Editing an antibody Fv against a Hymenobacter DUF7668 domain-containing protein

Target sequence: MHGFNKKQVSATIQHIVHLLSSGGLEQVLQGGKPSRCATEDLNAVLAEHGQRFTLPAKAPKTYLTHGEGESAELYADIRLCVDGGPSDLVLRCTLFAEHNAGHYAYRVEDLLAP

Starting Fv, with heavy (HC) and light (LC) chains each numbered sequentially: VH: QVQLQESGPGLVKPSETLSLTCTVSGFLNRPNFFHWVRQAPGKGLEWLGVIFIFYGTYYNTPFTSRLTISVDTSKNQFSLKLSSVTAADTAVYYCARSENKYLRHWGQGTLVTVSS VL: EIVLTQSPDFQSVTPKEKVTITCRASQSVGSRLHWYQQKPDQSPKLLIKHASTLLSGIPSRFSGSGSGTDFTLTINSLEAEDAATYYCQQKSGSSFTFGQGTKLEIK

Backbone model:
Amino acid sequence: MHGFNKKQVSATIQHIVHLLSSGGLEQVLQGGKPSRCATEDLNAVLAEHGQRFTLPAKAPKTYLTHGEGESAELYADIRLCVDGGPSDLVLRCTLFAEHNAGHYAYRVEDLLAP
Amino acid sequence: QVQLQESGPGLVKPSETLSLTCTVSGFLNRPNFFHWVRQAPGKGLEWLGVIFIFYGTYYNTPFTSRLTISVDTSKNQFSLKLSSVTAADTAVYYCARSENKYLRHWGQGTLVTVSS
Amino acid sequence: EIVLTQSPDFQSVTPKEKVTITCRASQSVGSRLHWYQQKPDQSPKLLIKHASTLLSGIPSRFSGSGSGTDFTLTINSLEAEDAATYYCQQKSGSSFTFGQGTKLEIK
Repeated sequence: MHGFNKKQVSATIQHIVHLLSSGGLEQVLQGGKPSRCATEDLNAVLAEHGQRFTLPAKAPKTYLTHGEGESAELYADIRLCVDGGPSDLVLRCTLFAEHNAGHYAYRVEDLLAP
Repeated sequence: QVQLQESGPGLVKPSETLSLTCTVSGFLNRPNFFHWVRQAPGKGLEWLGVIFIFYGTYYNTPFTSRLTISVDTSKNQFSLKLSSVTAADTAVYYCARSENKYLRHWGQGTLVTVSS
Repeated sequence: EIVLTQSPDFQSVTPKEKVTITCRASQSVGSRLHWYQQKPDQSPKLLIKHASTLLSGIPSRFSGSGSGTDFTLTINSLEAEDAATYYCQQKSGSSFTFGQGTKLEIK
């Protein structure tokens, strides 16, 4: 992970899912950099599923991909839990290699659903 | 840019399994949505199912007992297997990738004929 | 399950005329309805997403409107290359559903 600390990446992902479980999509968006996607598209995905985000029993299943080129960006695709279990929802985020208190800065890019 | 290309036999005998492969440029190393859609001659588009890479598959209800969609990330391929085919399964088969809730990228399609 | 019904099934049209195609959903889909063009012997191509948003590279003669259950695709000055079949599409739950298609032919 170019310029990213594994423990701090994990802490960032845990922070994001905690915000989701406690305050939903709105809280996660407020905690990150301004999103470039249309908020109404994200809300439409959420409203269609009508589900409550919950904390995972273990660390959330996450797929990590480097940004292309020399970018100081890490792409995180986080499997979300709803109603106490794994779901088909994935939150797509970008993490930025910036100094932070305990976690990286992030931006929500999309909410993926089948 | 996403590029998709279907491949497989053009002729399948009744009662056998139809097997197709879609080769994809990129996107198999992260969660993405890849679909199979078919079109019988002179008919409209019929959605068959989707694979959400690394998470699972979702099938159109009439196909749940016959359809398997799978992925081989080492070959940049995802596949369709449709068992117990009949003449009603004759169609052009497309692979596609969705963005959000619409099919943004399509393969060029491959005709499969089910005939004795 | 949501059914999409297009009208007309077929239309023979003259170049430079305005063409209107409709799609009616059996239940509200909000603005999440998408339009595709399929030219003869080609794969479908996405034209319009979210009822009215034209994709990059699609000619401005194409437009879409509607919300809820009633949607319209408009071609303001038909060109010969627009001879194709047009499909509307929505997604509900995990299922994608297409309308039956509207075929346009040049007179």

All structures and binding outcomes here are computed rather than measured.

Round 1. The combination of HC R30M, HC F52E, HC N100Q and LC R32Y is predicted to reduce affinity sharply compared with the starting design, our first parent. In that parent, HC R30 and LC R32 form salt bridges with target D77 and D41 respectively, and HC F52 rests on target V90 and L112. Removing both bridges while putting a carboxylate against hydrophobic side chains is plausibly costly, but the variant cannot be placed reliably on the target.

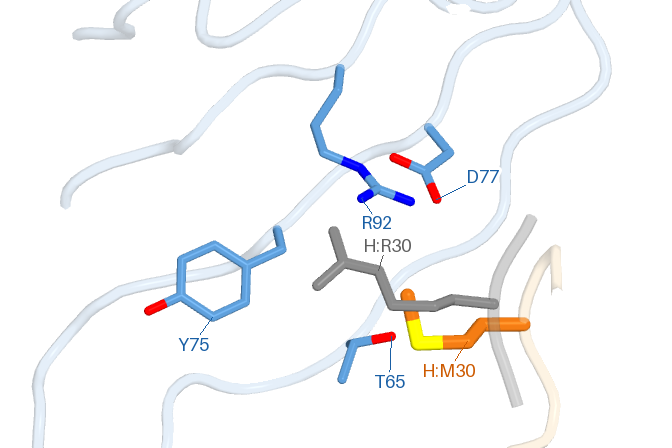
HC R30M near target Y75, D77 and R92, with the old side chain gray, the new one orange and target residues blue. Only one of the repeated predictions is pictured each time, with dashes for its possible hydrogen bonds; the text counts only contacts that most of the models share.

Round 2. For the variant with HC N32D, HC Y55F, HC G56S and LC G93N, predicted affinity improves, and it becomes the parent. Without the hydroxyl, HC F55 keeps its contacts with target Y63, R79 and V90 and also reaches K61 and D77. HC S56 and LC N93 only graze the target, and HC D32 has no stable partner. A better-seated ring may explain the gain, though no edit is tested alone.

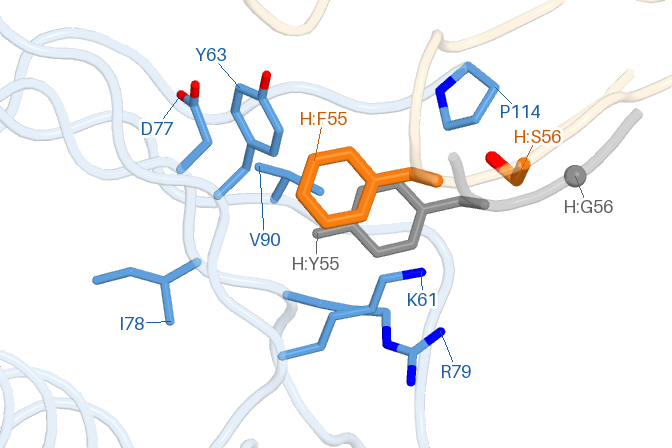
HC Y55F and HC G56S with target K61, Y63, D77, R79, V90 and P114.

Round 3. As I read the prediction, combining HC P31Y, HC F54D, HC K101R and LC N93F is a large loss for binding. The parent's HC P31 and HC F54 both lie against target Y63. A bulky ring at the first position and a charge at the second could spoil that fit, although the new complex is too uncertain to tell.

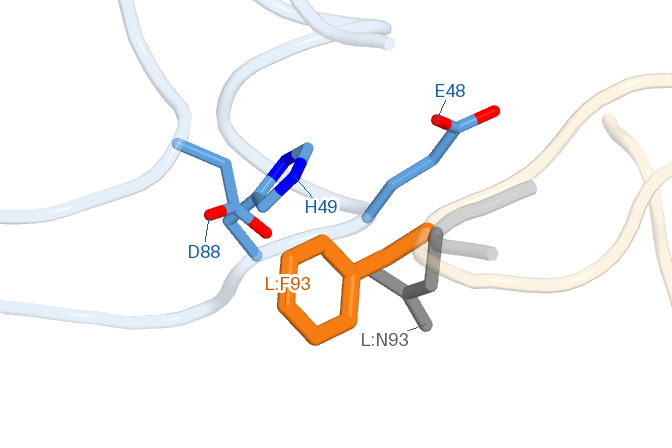
LC N93F, overlaid on the parent's pose, with target E48, H49 and D88.

Round 4. HC F33L likely makes the Fv a tighter binder than the parent, according to the model, and is carried forward. The phenylalanine touches target L112, A113 and P114, whereas leucine keeps only P114. Elsewhere, HC D32 gains a salt bridge with target R92, and LC H50 a hydrogen bond to target D41. In exchange, HC P31 loses its backbone hydrogen bond to target R92, HC F55 leaves target K61, and HC R97 nears the like-charged target R92. The smaller side chain may let the loops settle into better polar pairings overall.

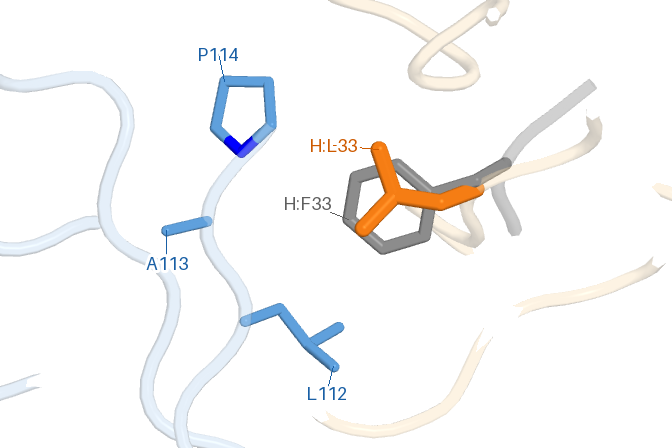
HC F33L with target L112, A113 and P114.

Round 5. After HC P31V, the Fv is predicted to hold the target far more loosely than the parent does. Valine keeps the contacts with target Y63 and D77, and adds V90 and a backbone hydrogen bond to R92, so the contacts do not explain the loss. Proline restricts the backbone, and its job here may be to hold the loop in shape.

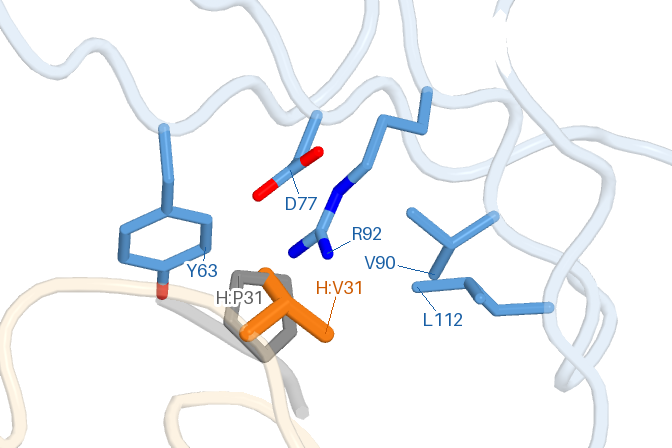
HC P31V with target Y63, D77, V90 and R92.

Round 6. Together, HC P31T, HC Y58D, HC Y102I and LC R32K are predicted to reduce affinity greatly. No trustworthy pose emerges, leaving only the parent's contacts as a guide. The proline goes again, isoleucine cannot reproduce the hydrogen bond from HC Y102 to target D41, and HC D58 puts an acid where tyrosine bonds to the acidic target D88.

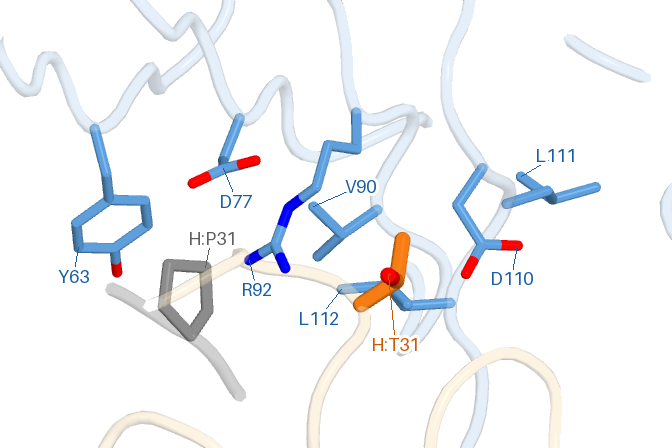
HC P31T, overlaid on the parent's pose, with target Y63, D77 and R92.

Round 7. With HC R30K, HC P31Q, HC F54Y and HC Y58F, computed affinity declines steeply. Three edits look conservative, though HC Y58F removes the hydroxyl available to target D88. The variant's contacts cannot be assigned, but round 5 makes the loss of HC P31 a reasonable suspect.

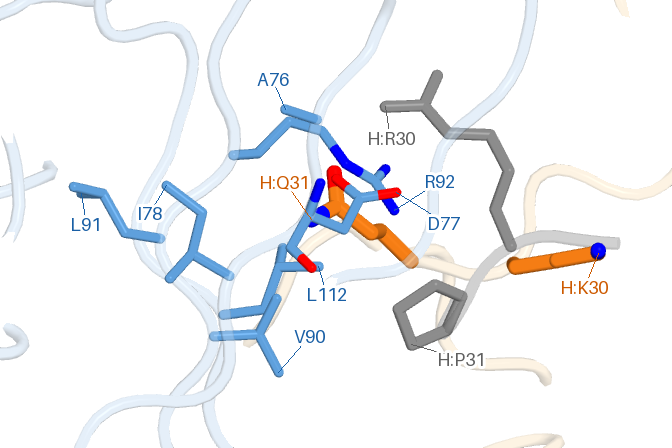
HC R30K and HC P31Q, overlaid on the parent's pose, with target D77, V90 and R92.

Round 8. To my eye, the set HC R30K, HC Y58W, HC E99M and LC N93S is a predicted loss for binding. HC R30 lies along target T65 and Y75 and pairs with D77, and lysine does none of this despite sharing its charge. HC W58 touches target D88 without the former hydrogen bond, and HC D32 loses its bridge to target R92. These missing polar links may add up.

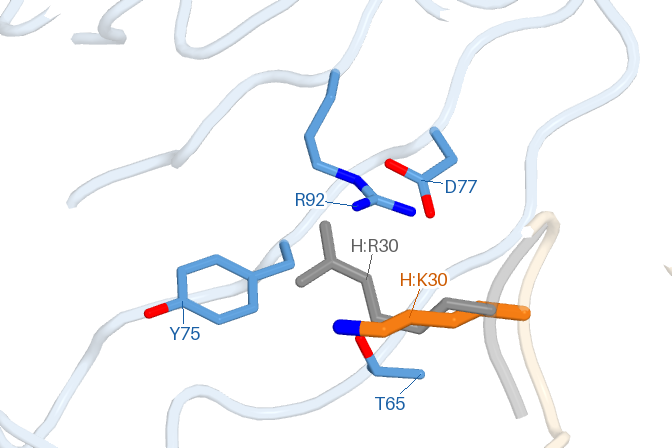
HC R30K with target T65, Y75, D77 and R92.

Round 9. Introducing HC N29I, HC F54A, HC K101F and LC N93G is expected to make a looser binder than the parent. HC A54 no longer reaches target Y63. HC F101 trades a salt bridge with target E48 for packing against D41, A44 and V45. That packing apparently fails to repay the lost aromatic contact and charge pair.

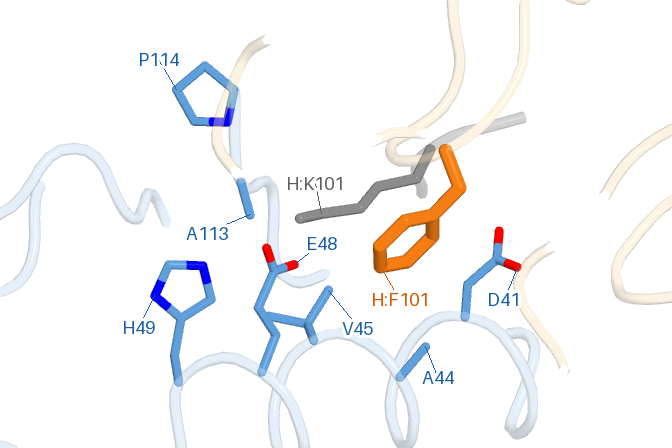
HC K101F with target D41, A44, V45 and E48.

Round 10. After HC N29S, HC F52Y, HC Y58V and LC K49E, the modelled grip is weaker than the parent's. HC Y52 loses target L112, and HC V58 cannot hydrogen-bond to target D88. The charge reversal at LC 49, a framework position, removes a salt bridge with target D41. The whole Fv also shifts, taking HC R30 and HC P31 off target D77, so the cause is hard to localize.

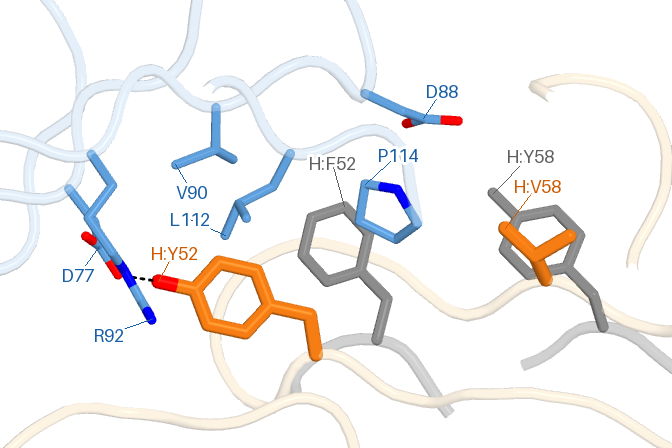
HC F52Y and HC Y58V with target D88, V90, L112 and P114.

Round 11. HC D32Y, HC F54M, LC K91V and LC S92K are jointly predicted to lower affinity by a wide margin. HC M54 still meets target Y63, but HC Y32 gives up the salt bridge with target R92, and LC V91 loses the hydrogen bond to the backbone of target P114. Those two polar anchors are plausible sources of the loss.

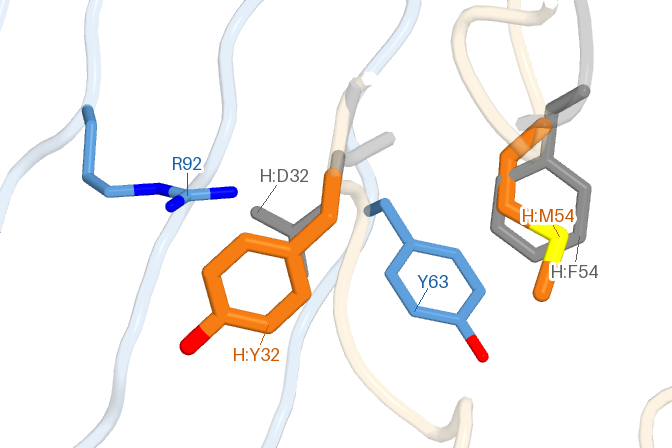
HC F54M and HC D32Y with target Y63 and R92.

Round 12. For the variant carrying HC D32N, HC L33A, HC F55Y and LC L55A, predicted affinity falls a long way. The salt bridge from HC 32 to target R92 becomes a hydrogen bond, and HC A33 scarcely reaches target P114. HC Y55 keeps the same partners, and LC 55 has no lasting contact either way. The contacts therefore point toward lost charge and an undersized side chain.

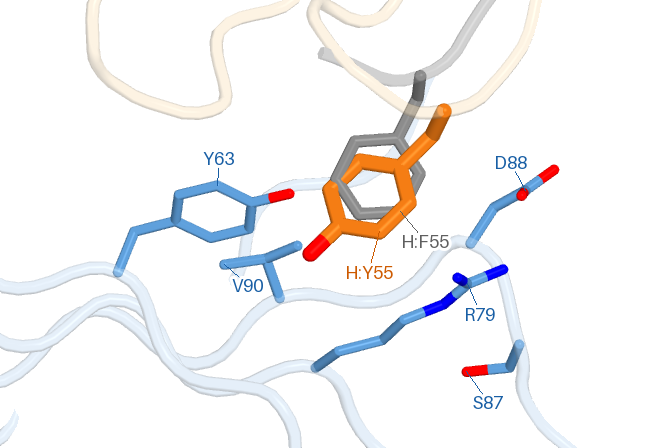
HC F55Y with target Y63, R79 and V90.

Round 13. The way I see it, HC R30L with HC F52Y, HC F54I and LC S92D is a major loss for predicted binding. The model finds no dependable arrangement. Leucine cannot preserve the salt bridge from HC 30 to target D77, and the other HC edits alter rings that cover target Y63, V90 and L112, so several changes could contribute.

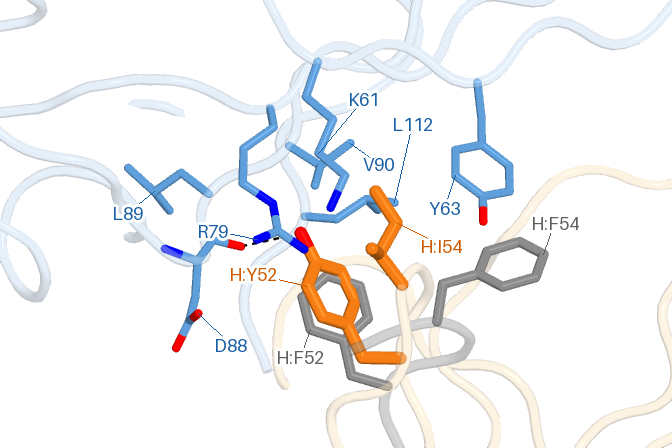
HC F52Y and HC F54I with target Y63, V90 and L112.

Round 14. Combining HC D32N, HC L33F, HC F54G and HC F55Y likely gives a much looser binder, by the prediction. Three edits restore starting residues, and the pose moves. HC F33 regains target L112 and A113, but HC N32 has no bridge to target R92, and both HC G54 and HC Y55 lose target Y63. Uncovering that tyrosine may be especially costly.

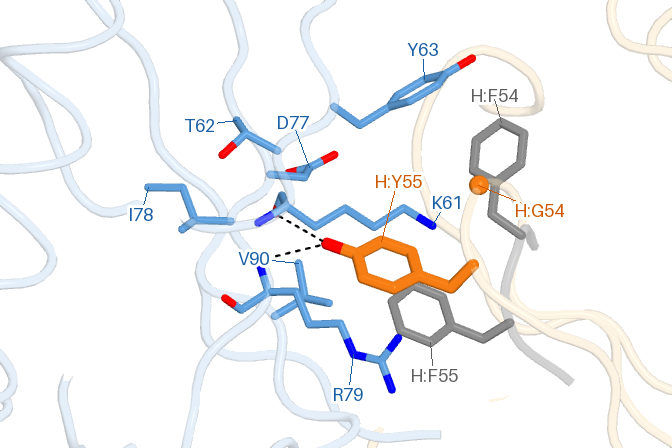
HC F55Y and HC F54G with target K61, Y63, R79 and V90.

Round 15. After LC R32N, the Fv is expected to hold on about as tightly as the parent, which stays in place. Arginine forms a salt bridge with target E48 and leans on A44, while asparagine merely brushes A44. This bridge seems to add little, perhaps because pairing the charges hardly repays taking them out of water.

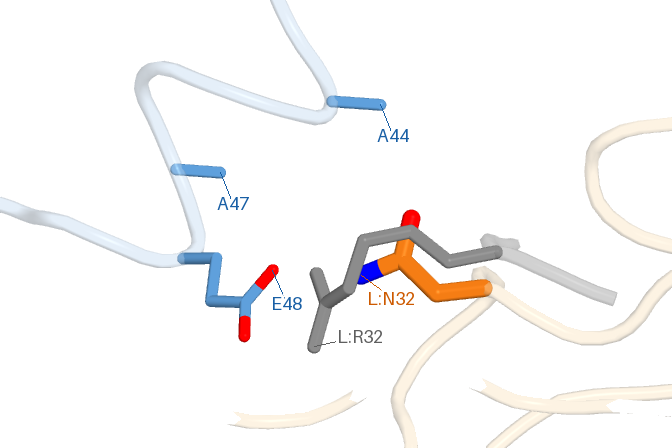
LC R32N with target A44, A47 and E48.

Round 16. LC H50N is predicted to preserve affinity, and the parent is again retained. Asparagine keeps the hydrogen bond to target D41 but loses histidine's packing against E40 and D41, suggesting that the ring is dispensable.

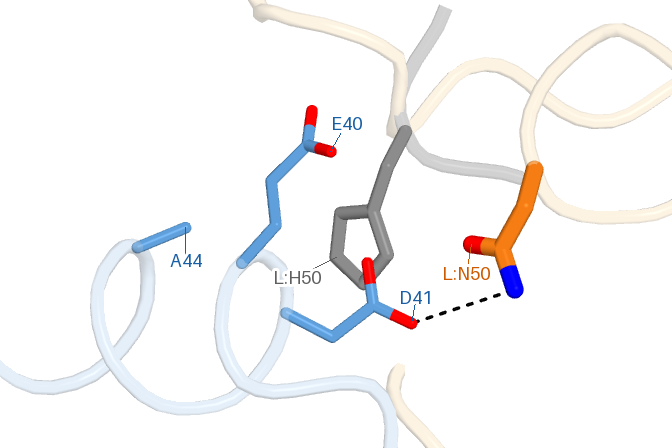
LC H50N with target E40, D41 and A44.

Round 17. For the variant with HC F34Y, HC F52L, HC Y58A and LC N93K, computed affinity improves, and the edits are kept. HC L52 still covers target V90, L112 and P114. HC A58 gives up the hydrogen bond to target D88 but stays on P114, now joined by HC V50. LC K93 turns a glancing contact into packing against target E48 and H49, with a backbone hydrogen bond to E48, while HC Y34 has no regular target partner. HC P31 and HC F54 regain backbone hydrogen bonds to target R92 and K61 respectively. HC R97 moves away from target R92, and HC R30 loses its bridge to target D77. Smaller side chains may permit a closer fit, but the credit cannot be divided.

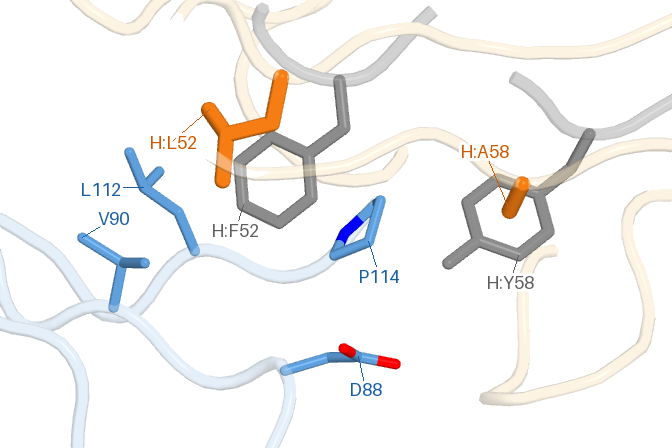
HC F52L and HC Y58A with target D88, V90, L112 and P114.

The round 17 design is the best overall and is predicted to bind far better than the start, with a confidently modelled interface. It carries HC N32D, F33L, F34Y, F52L, Y55F, G56S and Y58A, plus LC G93K.

Final sequence: VH: QVQLQESGPGLVKPSETLSLTCTVSGFLNRPDLYHWVRQAPGKGLEWLGVILIFFSTAYNTPFTSRLTISVDTSKNQFSLKLSSVTAADTAVYYCARSENKYLRHWGQGTLVTVSS VL: EIVLTQSPDFQSVTPKEKVTITCRASQSVGSRLHWYQQKPDQSPKLLIKHASTLLSGIPSRFSGSGSGTDFTLTINSLEAEDAATYYCQQKSKSSFTFGQGTKLEIK

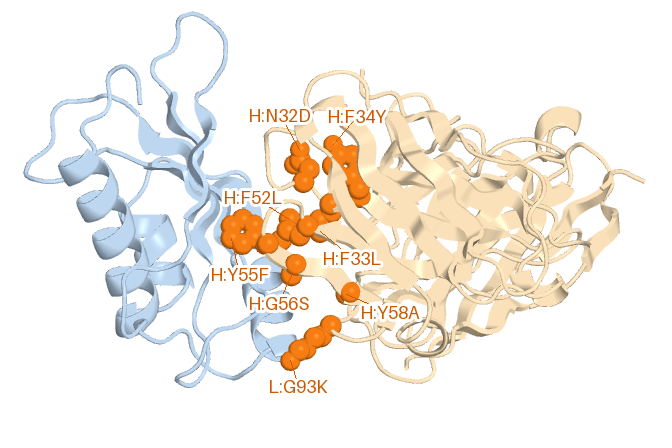
The final complex, with the target pale blue, the binder pale orange and side chains that differ from the start as orange spheres.

The predictions favor a binder whose heavy chain covers two patches on this target. Around target Y63, they favor proline at HC 31 and phenylalanines at HC 54 and HC 55. Around target V90, L112 and P114, they favor moderate nonpolar side chains, with leucines at HC 33 and HC 52, and alanine is enough at HC 58. The preferred polar support is aspartate at HC 32 for target R92, arginine at HC 30 along target T65 and Y75, and lysines at LC 91 and LC 93 for the target's P114 backbone and its E48 and H49, respectively. LC 32 and LC 50 each tolerate asparagine.

The clearest thing to avoid is replacing HC P31, where a single edit causes a large predicted loss despite added contacts. With less certainty, since those edits come in groups, the predictions also disfavor removing the charge at HC 32, replacing HC R30 or HC F54, shrinking HC 33 to alanine, and adding polar groups at HC 52 or HC 55.